# Filling a Greasy Groove with a Charged Rim: A Minibinder on Hydrogenase 3 Maturation Protease

The target is hydrogenase 3 maturation protease from Bacillota, and the binder is a minibinder of 89 residues. The site poses a mixed chemical problem. Leu106, Pro107, Leu110 and Met111 of the target offer a greasy surface, but Glu59, Glu94, Asp113 and Arg116 place charges around it, and Tyr93 and Tyr114 add aromatic rings. A binder must cover the greasy part without leaving the charges badly matched.

Every structure and every effect on binding described here was computed with a structure prediction model; none was measured.

Target sequence: MSGLADFLAETLAGARVAVLGVGSELCRDDAAGLYAVARMEKEPGLAGLLLLSGGSAPETFTGAIKTFAPDVLFVVDAAYMDLPAGSFQLLPYEKAAGLSFSTHMLPLPLMMDYIRSECGCACYVVGIQPADTSQGIGMSPRVREGARRLAKMFGEAARKQLKTGN

Starting binder, the first template: MKDIYEELKKEFPKKELAKLFGKIPDHFAKQREKAEGKSLEELLKLVEEEDNPPSKLVLLFFALNEVKDPKKAEEVKKEIVEVAREILK

Structure prediction before any mutation:
Amino acid sequence: MSGLADFLAETLAGARVAVLGVGSELCRDDAAGLYAVARMEKEPGLAGLLLLSGGSAPETFTGAIKTFAPDVLFVVDAAYMDLPAGSFQLLPYEKAAGLSFSTHMLPLPLMMDYIRSECGCACYVVGIQPADTSQGIGMSPRVREGARRLAKMFGEAARKQLKTGN
Amino acid sequence: MKDIYEELKKEFPKKELAKLFGKIPDHFAKQREKAEGKSLEELLKLVEEEDNPPSKLVLLFFALNEVKDPKKAEEVKKEIVEVAREILK
Repeated sequence: MSGLADFLAETLAGARVAVLGVGSELCRDDAAGLYAVARMEKEPGLAGLLLLSGGSAPETFTGAIKTFAPDVLFVVDAAYMDLPAGSFQLLPYEKAAGLSFSTHMLPLPLMMDYIRSECGCACYVVGIQPADTSQGIGMSPRVREGARRLAKMFGEAARKQLKTGN
Repeated sequence: MKDIYEELKKEFPKKELAKLFGKIPDHFAKQREKAEGKSLEELLKLVEEEDNPPSKLVLLFFALNEVKDPKKAEEVKKEIVEVAREILK
């Protein structure tokens, strides 16, 4: 069992959580964060989360995030982490700018600093390791499966809280 | 592009960075439309013609994303910091 799964179980148990997927469907595996959020929308147990597909312009969602007033924001993005394709891990958002691949123009940490200041929320990046971010539509199979596994991990963590009284 | 956030952190406290971001989001949609598909030279011309500091900052972010030459990148980063300081006055 990964440390991320335990972290998610604790976080989802008592916090208002938002998830923002970022990236571009036009650059192969750069769609990984978008696909993960789309899969989360279908996972049982996640209806209470604010799930946003930020695309290449995630800054346009700061108003919606502020209105929801999360305790925790997760940003899901493709990140070169020197791991096998489709692997994912939690990163401090300050480190994400050096590891992230994305077609959006605004540095994500600047946006996340604003949200943290306005909402008082904790902010995290979940990086998904890409294999191919060249121009083109369609994710590699390993990255698509990694994004699916991440979405399932969120759902399982949420459902685990409903089953335990302790 | 990735070290511009580190440069801004050196120059501005976190509270001021949050204030800076609060002033620019409405400008991104408009300037993205103008900036789409432009070369670095065309973007820098748009920067020169732009009189609104938040809009100019957004255009500079788009320009930095197109820069290949490290010396030019440093020039653009310096201008980003200068315009950010003007916005925060």

## Helix 1 at Pro109 and Asp113

The first mutant carried Y5N in helix 1 of the binder. It ranked worse than the template, which stayed unchanged. Tyr5 had lain against the target's Pro109, Leu110 and Asp113, with a hydrogen bond to Asp113. The model gave Asn5 no reliable placement, so its contacts could not be read. The likely loss was the aromatic ring, which the smaller asparagine cannot replace.

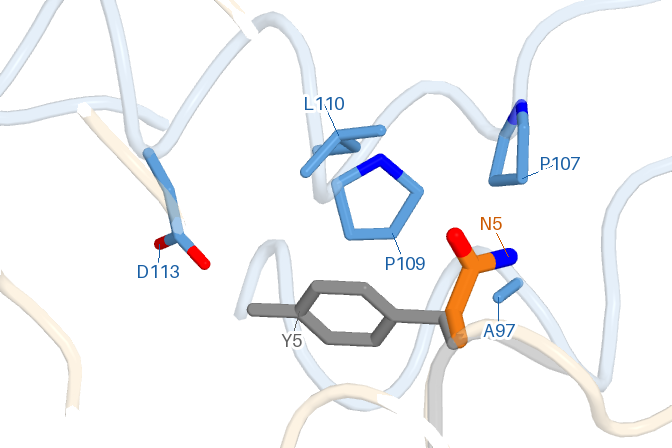
Y5N, with the old side chain in gray, the new one in orange and target residues Ala97, Pro107, Pro109, Leu110 and Asp113 in blue; the mutant is laid onto the template's pose. Each close-up shows one of several predicted models, with close polar atoms joined by dashes; the description keeps to bonds found in a majority of the models.

## Leu106 and the neighbouring loop

The next mutation, F28I, lay in helix 2 of the binder. It ranked better and became part of the template. Phe28 had touched the target's Glu59 and Leu106, and Ile28 touched the same two residues. Elsewhere, the binder's Lys2 lost its contact with Ala97. The contacts therefore do not explain the gain, though a smaller aliphatic side chain may simply suit this spot beside Leu106.

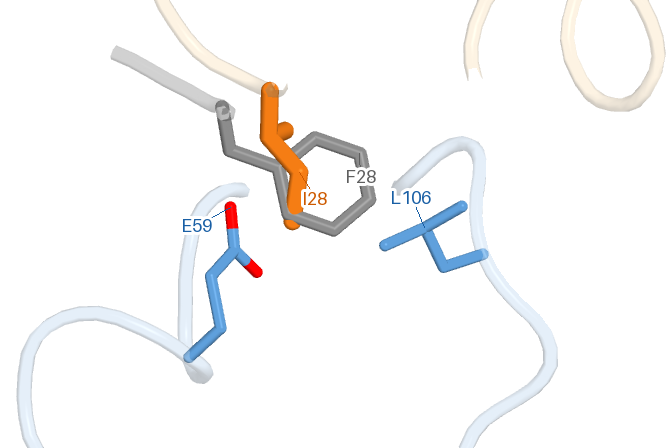
F28I beside target residues Glu59 and Leu106.

N65A, in helix 4, came next and ranked about level with the template, so it was not kept. The side chain of Asn65 had formed a hydrogen bond to the backbone of the target's Met105. Ala65 had no lasting contact with the target. The bond apparently contributed little to the predicted binding.

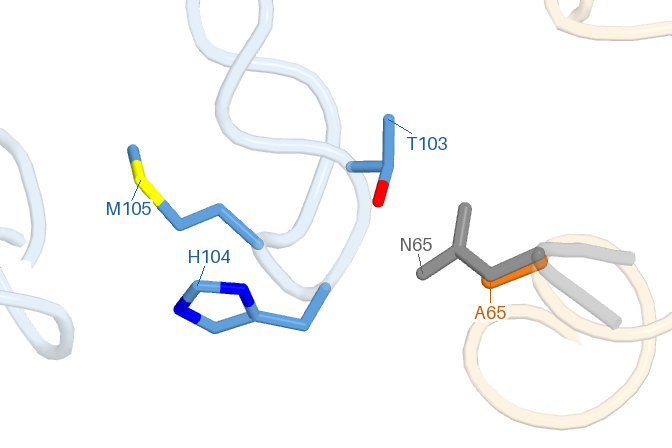
N65A near target residues Thr103, His104 and Met105.

## Helix 2 from Leu110 to the charged edge

With L17I, the mutant was predicted to bind more weakly, and the template was retained. Leu17 had rested against the target's Leu110, whereas the pose of Ile17 was too uncertain to interpret. Leucine and isoleucine match in size and greasiness, so the contacts offer no firm explanation. Only the branching of the side chain differs.

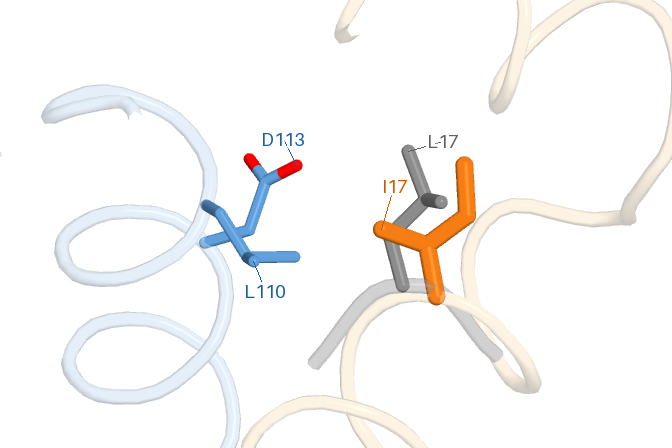
L17I near target residues Leu110 and Asp113.

I24E put a negative charge in place of a greasy side chain, and its ranking was essentially unchanged. It was not carried forward. Ile24 had made only marginal contact with Leu106 of the target, and Glu24 made no lasting contact. Meanwhile, the binder's Leu8 and Phe61 each gained a contact with Leu110, and Arg32 gained one with Ala57. These gains may have offset whatever the substitution cost.

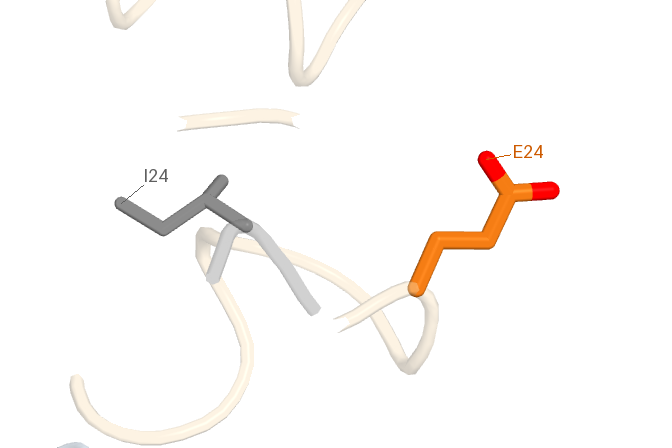
I24E, shown with the old binder laid onto the new pose; no target residue is near enough to be drawn.

The following mutant, K14Y, ranked far worse, and the template stood. Lys14 had formed a hydrogen bond to the target's Tyr93 and a salt bridge with Glu94. It had also touched Asp113, with the like charge of Arg116 close by. No trustworthy position emerged for Tyr14. In this template, loss of the positive charge that paired with Glu94 was a plausible part of the cost.

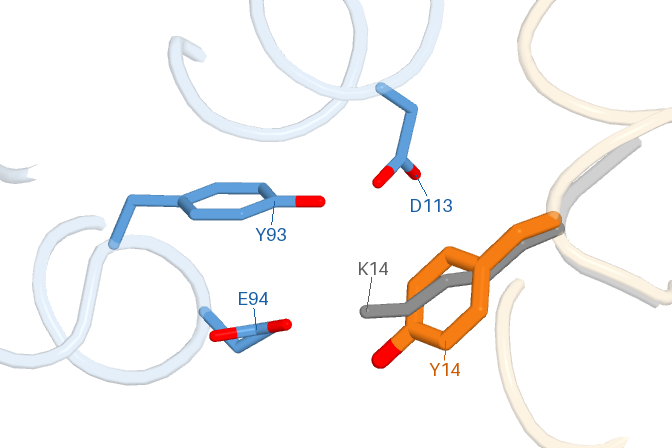
K14Y near target residues Tyr93, Glu94 and Asp113, with the mutant laid onto the template's pose.

L17R returned to position 17 with a long, positively charged side chain. It was predicted to strengthen binding by a large margin, and it entered the template. Leu17 had touched only Leu110 of the target. Arg17 kept that contact and added Asp113, with which it formed a salt bridge. Leu8 and Phe61 of the binder also gained contacts with Leu110, and Ile24 gained one with Leu106. The new pairing of opposite charges probably accounted for much of the gain.

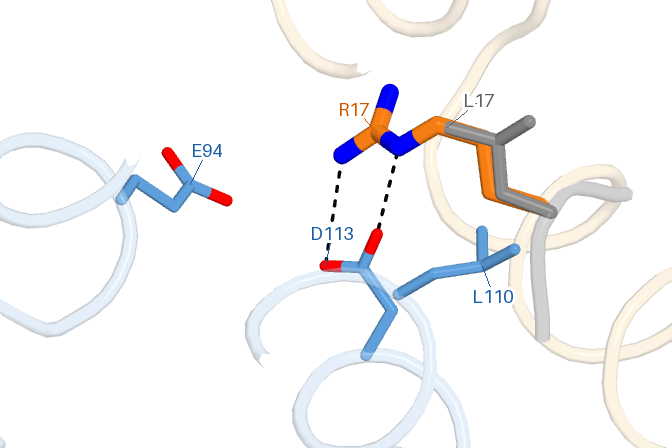
L17R near target residues Glu94, Leu110 and Asp113.

## The aromatic contacts of helices 2 and 4

F21L, in helix 2, ranked far worse and was dropped. Phe21 had covered the target's Leu110, Met111 and Tyr114, a patch that is both greasy and aromatic. Leu21 had no dependable pose. Leucine is still greasy, so the loss probably reflected phenylalanine's larger, aromatic surface.

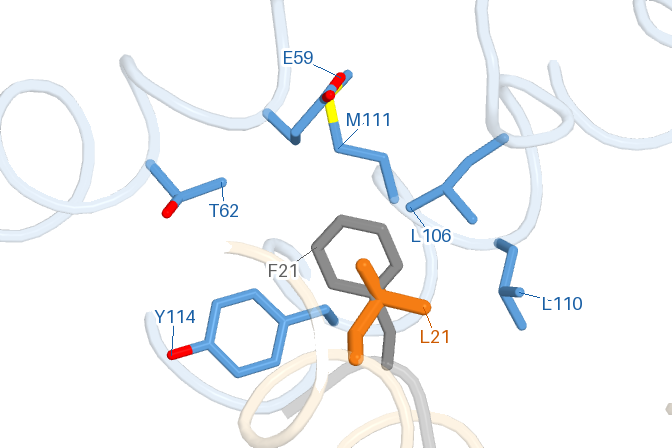
F21L near target residues Glu59, Thr62, Leu106, Leu110, Met111 and Tyr114.

The mutation N65Q lengthened the side chain at position 65 while keeping its amide. The mutant ranked worse, leaving the template as it was. Asn65 had only grazed the target's Thr103, His104 and Met105. Gln65 made a fuller contact with His104, and its side chain formed a hydrogen bond to that residue's backbone. In the same model, Phe61 of the binder lost Leu110 and Phe62 lost Leu106, while Phe21 gained Leu106. The longer side chain may have gained its bond at the expense of greasy contacts nearby.

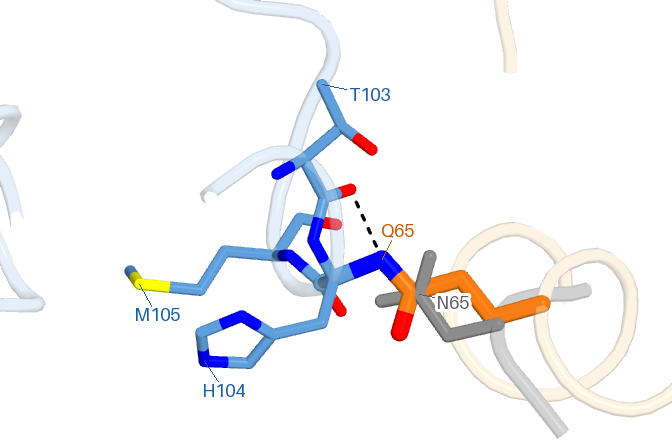
N65Q near target residues Thr103, His104 and Met105.

## Leu110, Asp113 and Tyr114

L8I, in helix 1, was predicted to weaken binding, so Leu8 remained. Both the old and the new side chain touched the target's Leu110. The only other recorded change was that the binder's Met1 lost its contact with Pro107. That is too little to explain the result with confidence.

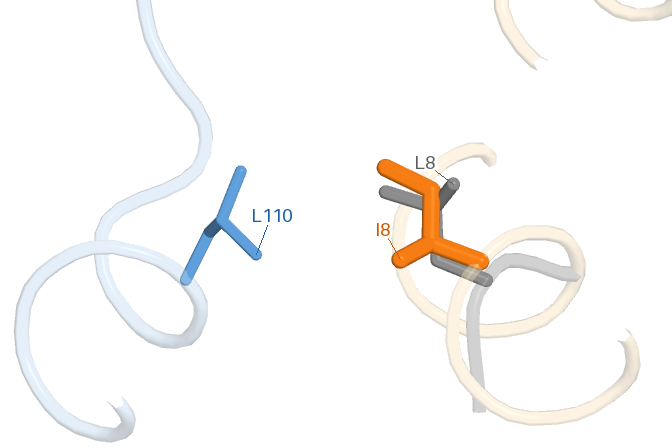
L8I near target residue Leu110.

R17E reversed the charge at position 17. This mutant ranked far worse and was not adopted. Arg17 had rested on Leu110 and formed a salt bridge with Asp113 of the target; Glu17 could not be placed with confidence. Repulsion between two negative charges, in place of the former attraction, is the likely reason.

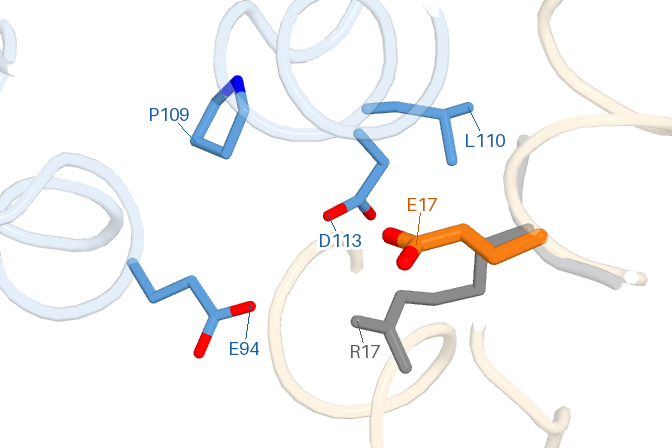
R17E near target residues Glu94, Pro109, Leu110 and Asp113, with the mutant laid onto the template's pose.

P25K, also in helix 2, ranked better and was carried forward. Pro25 had made no lasting contact with the target, but Lys25 lay against Tyr114. Met1 lost its contact with Pro107. The longer side chain's added contact with Tyr114 may have contributed to the gain.

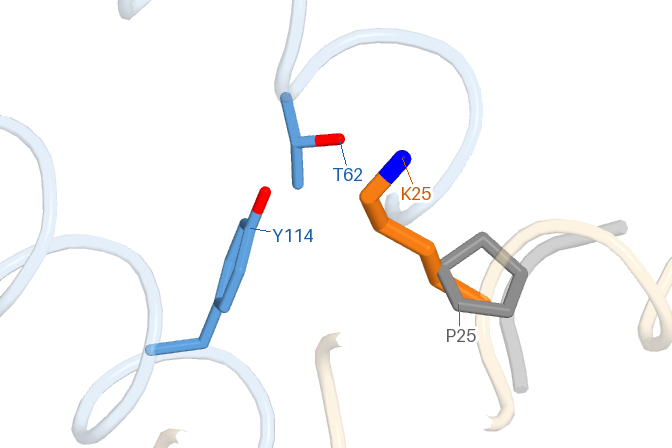
P25K near target residues Thr62 and Tyr114.

## The acidic edge and Arg116

K9R exchanged one positive side chain for another in helix 1. The mutant scored on a par with the template, which was kept. Lys9 had only skimmed the target's Glu94, while Arg9 settled against it. Asn65 of the binder lost its contact with Thr103. Because the charge at position 9 was the same, a small effect is unsurprising.

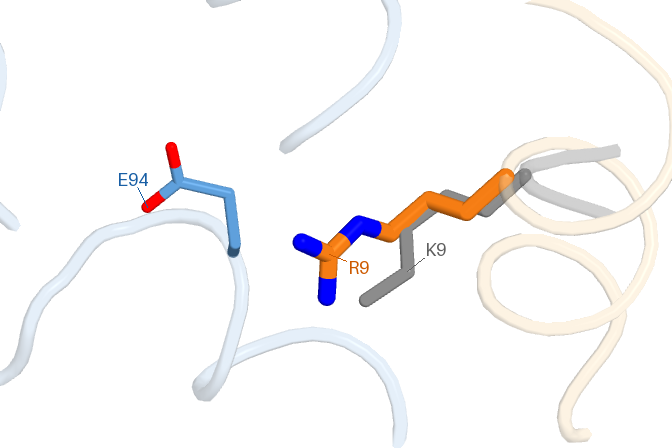
K9R near target residue Glu94.

L8I was then tried again, now on a template that contained Lys25. This time it made almost no difference to the predicted binding, and Leu8 was kept. Ile8 held Leu110 more loosely than Leu8 had, while Phe62 of the binder gained a contact with His104. The contacts do not settle why the cost seen earlier had faded.

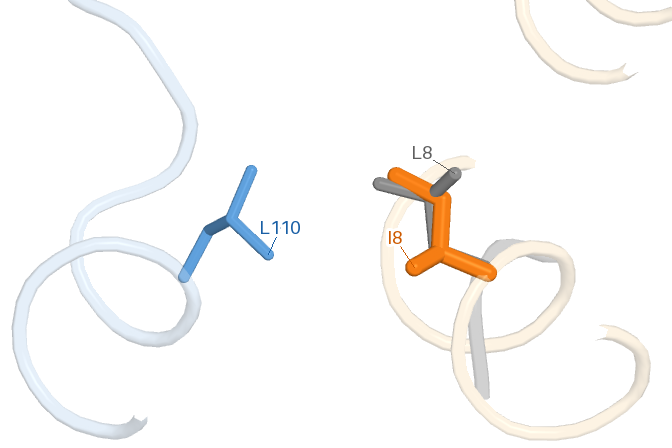
L8I near target residue Leu110, on the template containing Lys25.

Y5R brought a positive charge to position 5. It ranked far worse and was rejected. Tyr5 had touched the target's Glu94, Pro109, Leu110 and Asp113, with a hydrogen bond to Asp113. Arg5 kept only Pro109. Leu8 also lost Leu110, although Arg32 and Phe62 both gained His104. As with asparagine at this position, the missing aromatic ring is a likely cause, and here a positive charge did not make up for it.

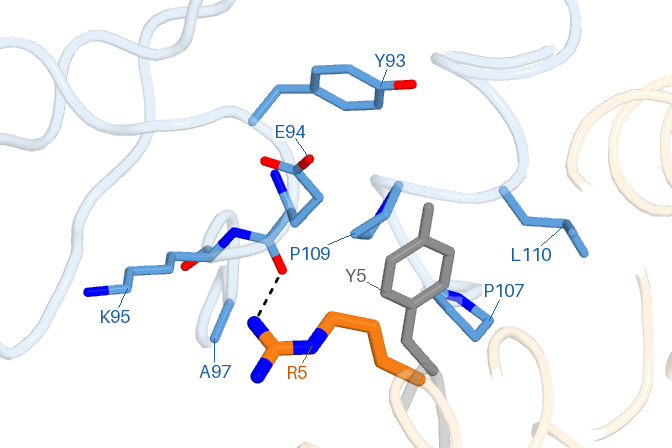
Y5R near target residues Tyr93, Glu94, Lys95, Ala97, Pro107, Pro109 and Leu110.

K14D replaced a positive side chain with a negative one, and the mutant ranked about the same as the template. It was not carried forward. In this template Lys14 touched Arg116 of the target, a residue of like charge. Asp14 formed a salt bridge with Arg116 instead. That better match may have been offset by placing a negative charge near the target's own acidic residues.

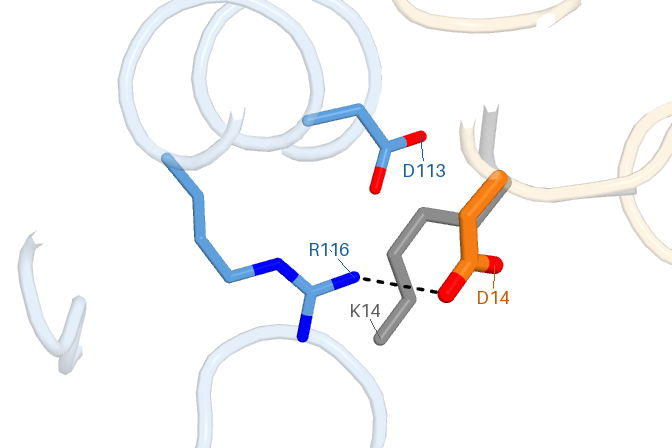
K14D near target residues Asp113 and Arg116.

The overall best design was therefore the template carrying F28I, L17R and P25K, which ranked far better than the starting binder.

Final binder: MKDIYEELKKEFPKKERAKLFGKIKDHIAKQREKAEGKSLEELLKLVEEEDNPPSKLVLLFFALNEVKDPKKAEEVKKEIVEVAREILK

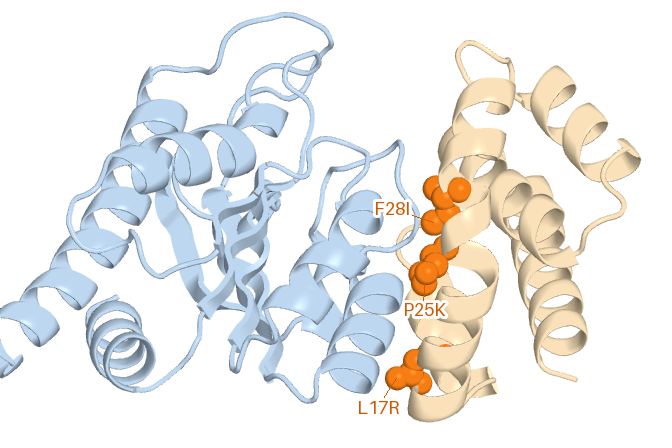
The whole final complex, with the target in pale blue, the binder in pale orange and the side chains that differ from the start shown as orange spheres.

## What this target wants from a binder

The predictions favor a binder that covers the Leu110 region with greasy and aromatic side chains and answers Asp113 with a positive charge. Position 17 gives the clearest lesson: arginine was strongly preferred to both leucine and glutamate, and isoleucine also ranked below leucine. A long, positive side chain that can touch Leu110 and pair with Asp113 suits this place, and a negative one should be avoided.

Position 5 favors tyrosine, since both asparagine and arginine were predicted to weaken binding. Position 21 favors phenylalanine over leucine against Leu110, Met111 and Tyr114. Beside Glu59 and Leu106, position 28 favors isoleucine over phenylalanine, and position 25 favors lysine, which reaches Tyr114, over proline.

Other positions call for caution. Leucine at position 8 is a sensible default, but the cost of isoleucine depended on the template. At position 14, tyrosine was strongly disfavored in an early template, while aspartate was tolerated in a later one, so no single rule about charge is secure. Position 65 tolerated alanine but not the longer glutamine, a warning that an extra hydrogen bond need not improve predicted binding. Lysine and arginine at position 9 were interchangeable, and glutamate at position 24 was tolerated before Arg17 was introduced, but was not tested afterwards.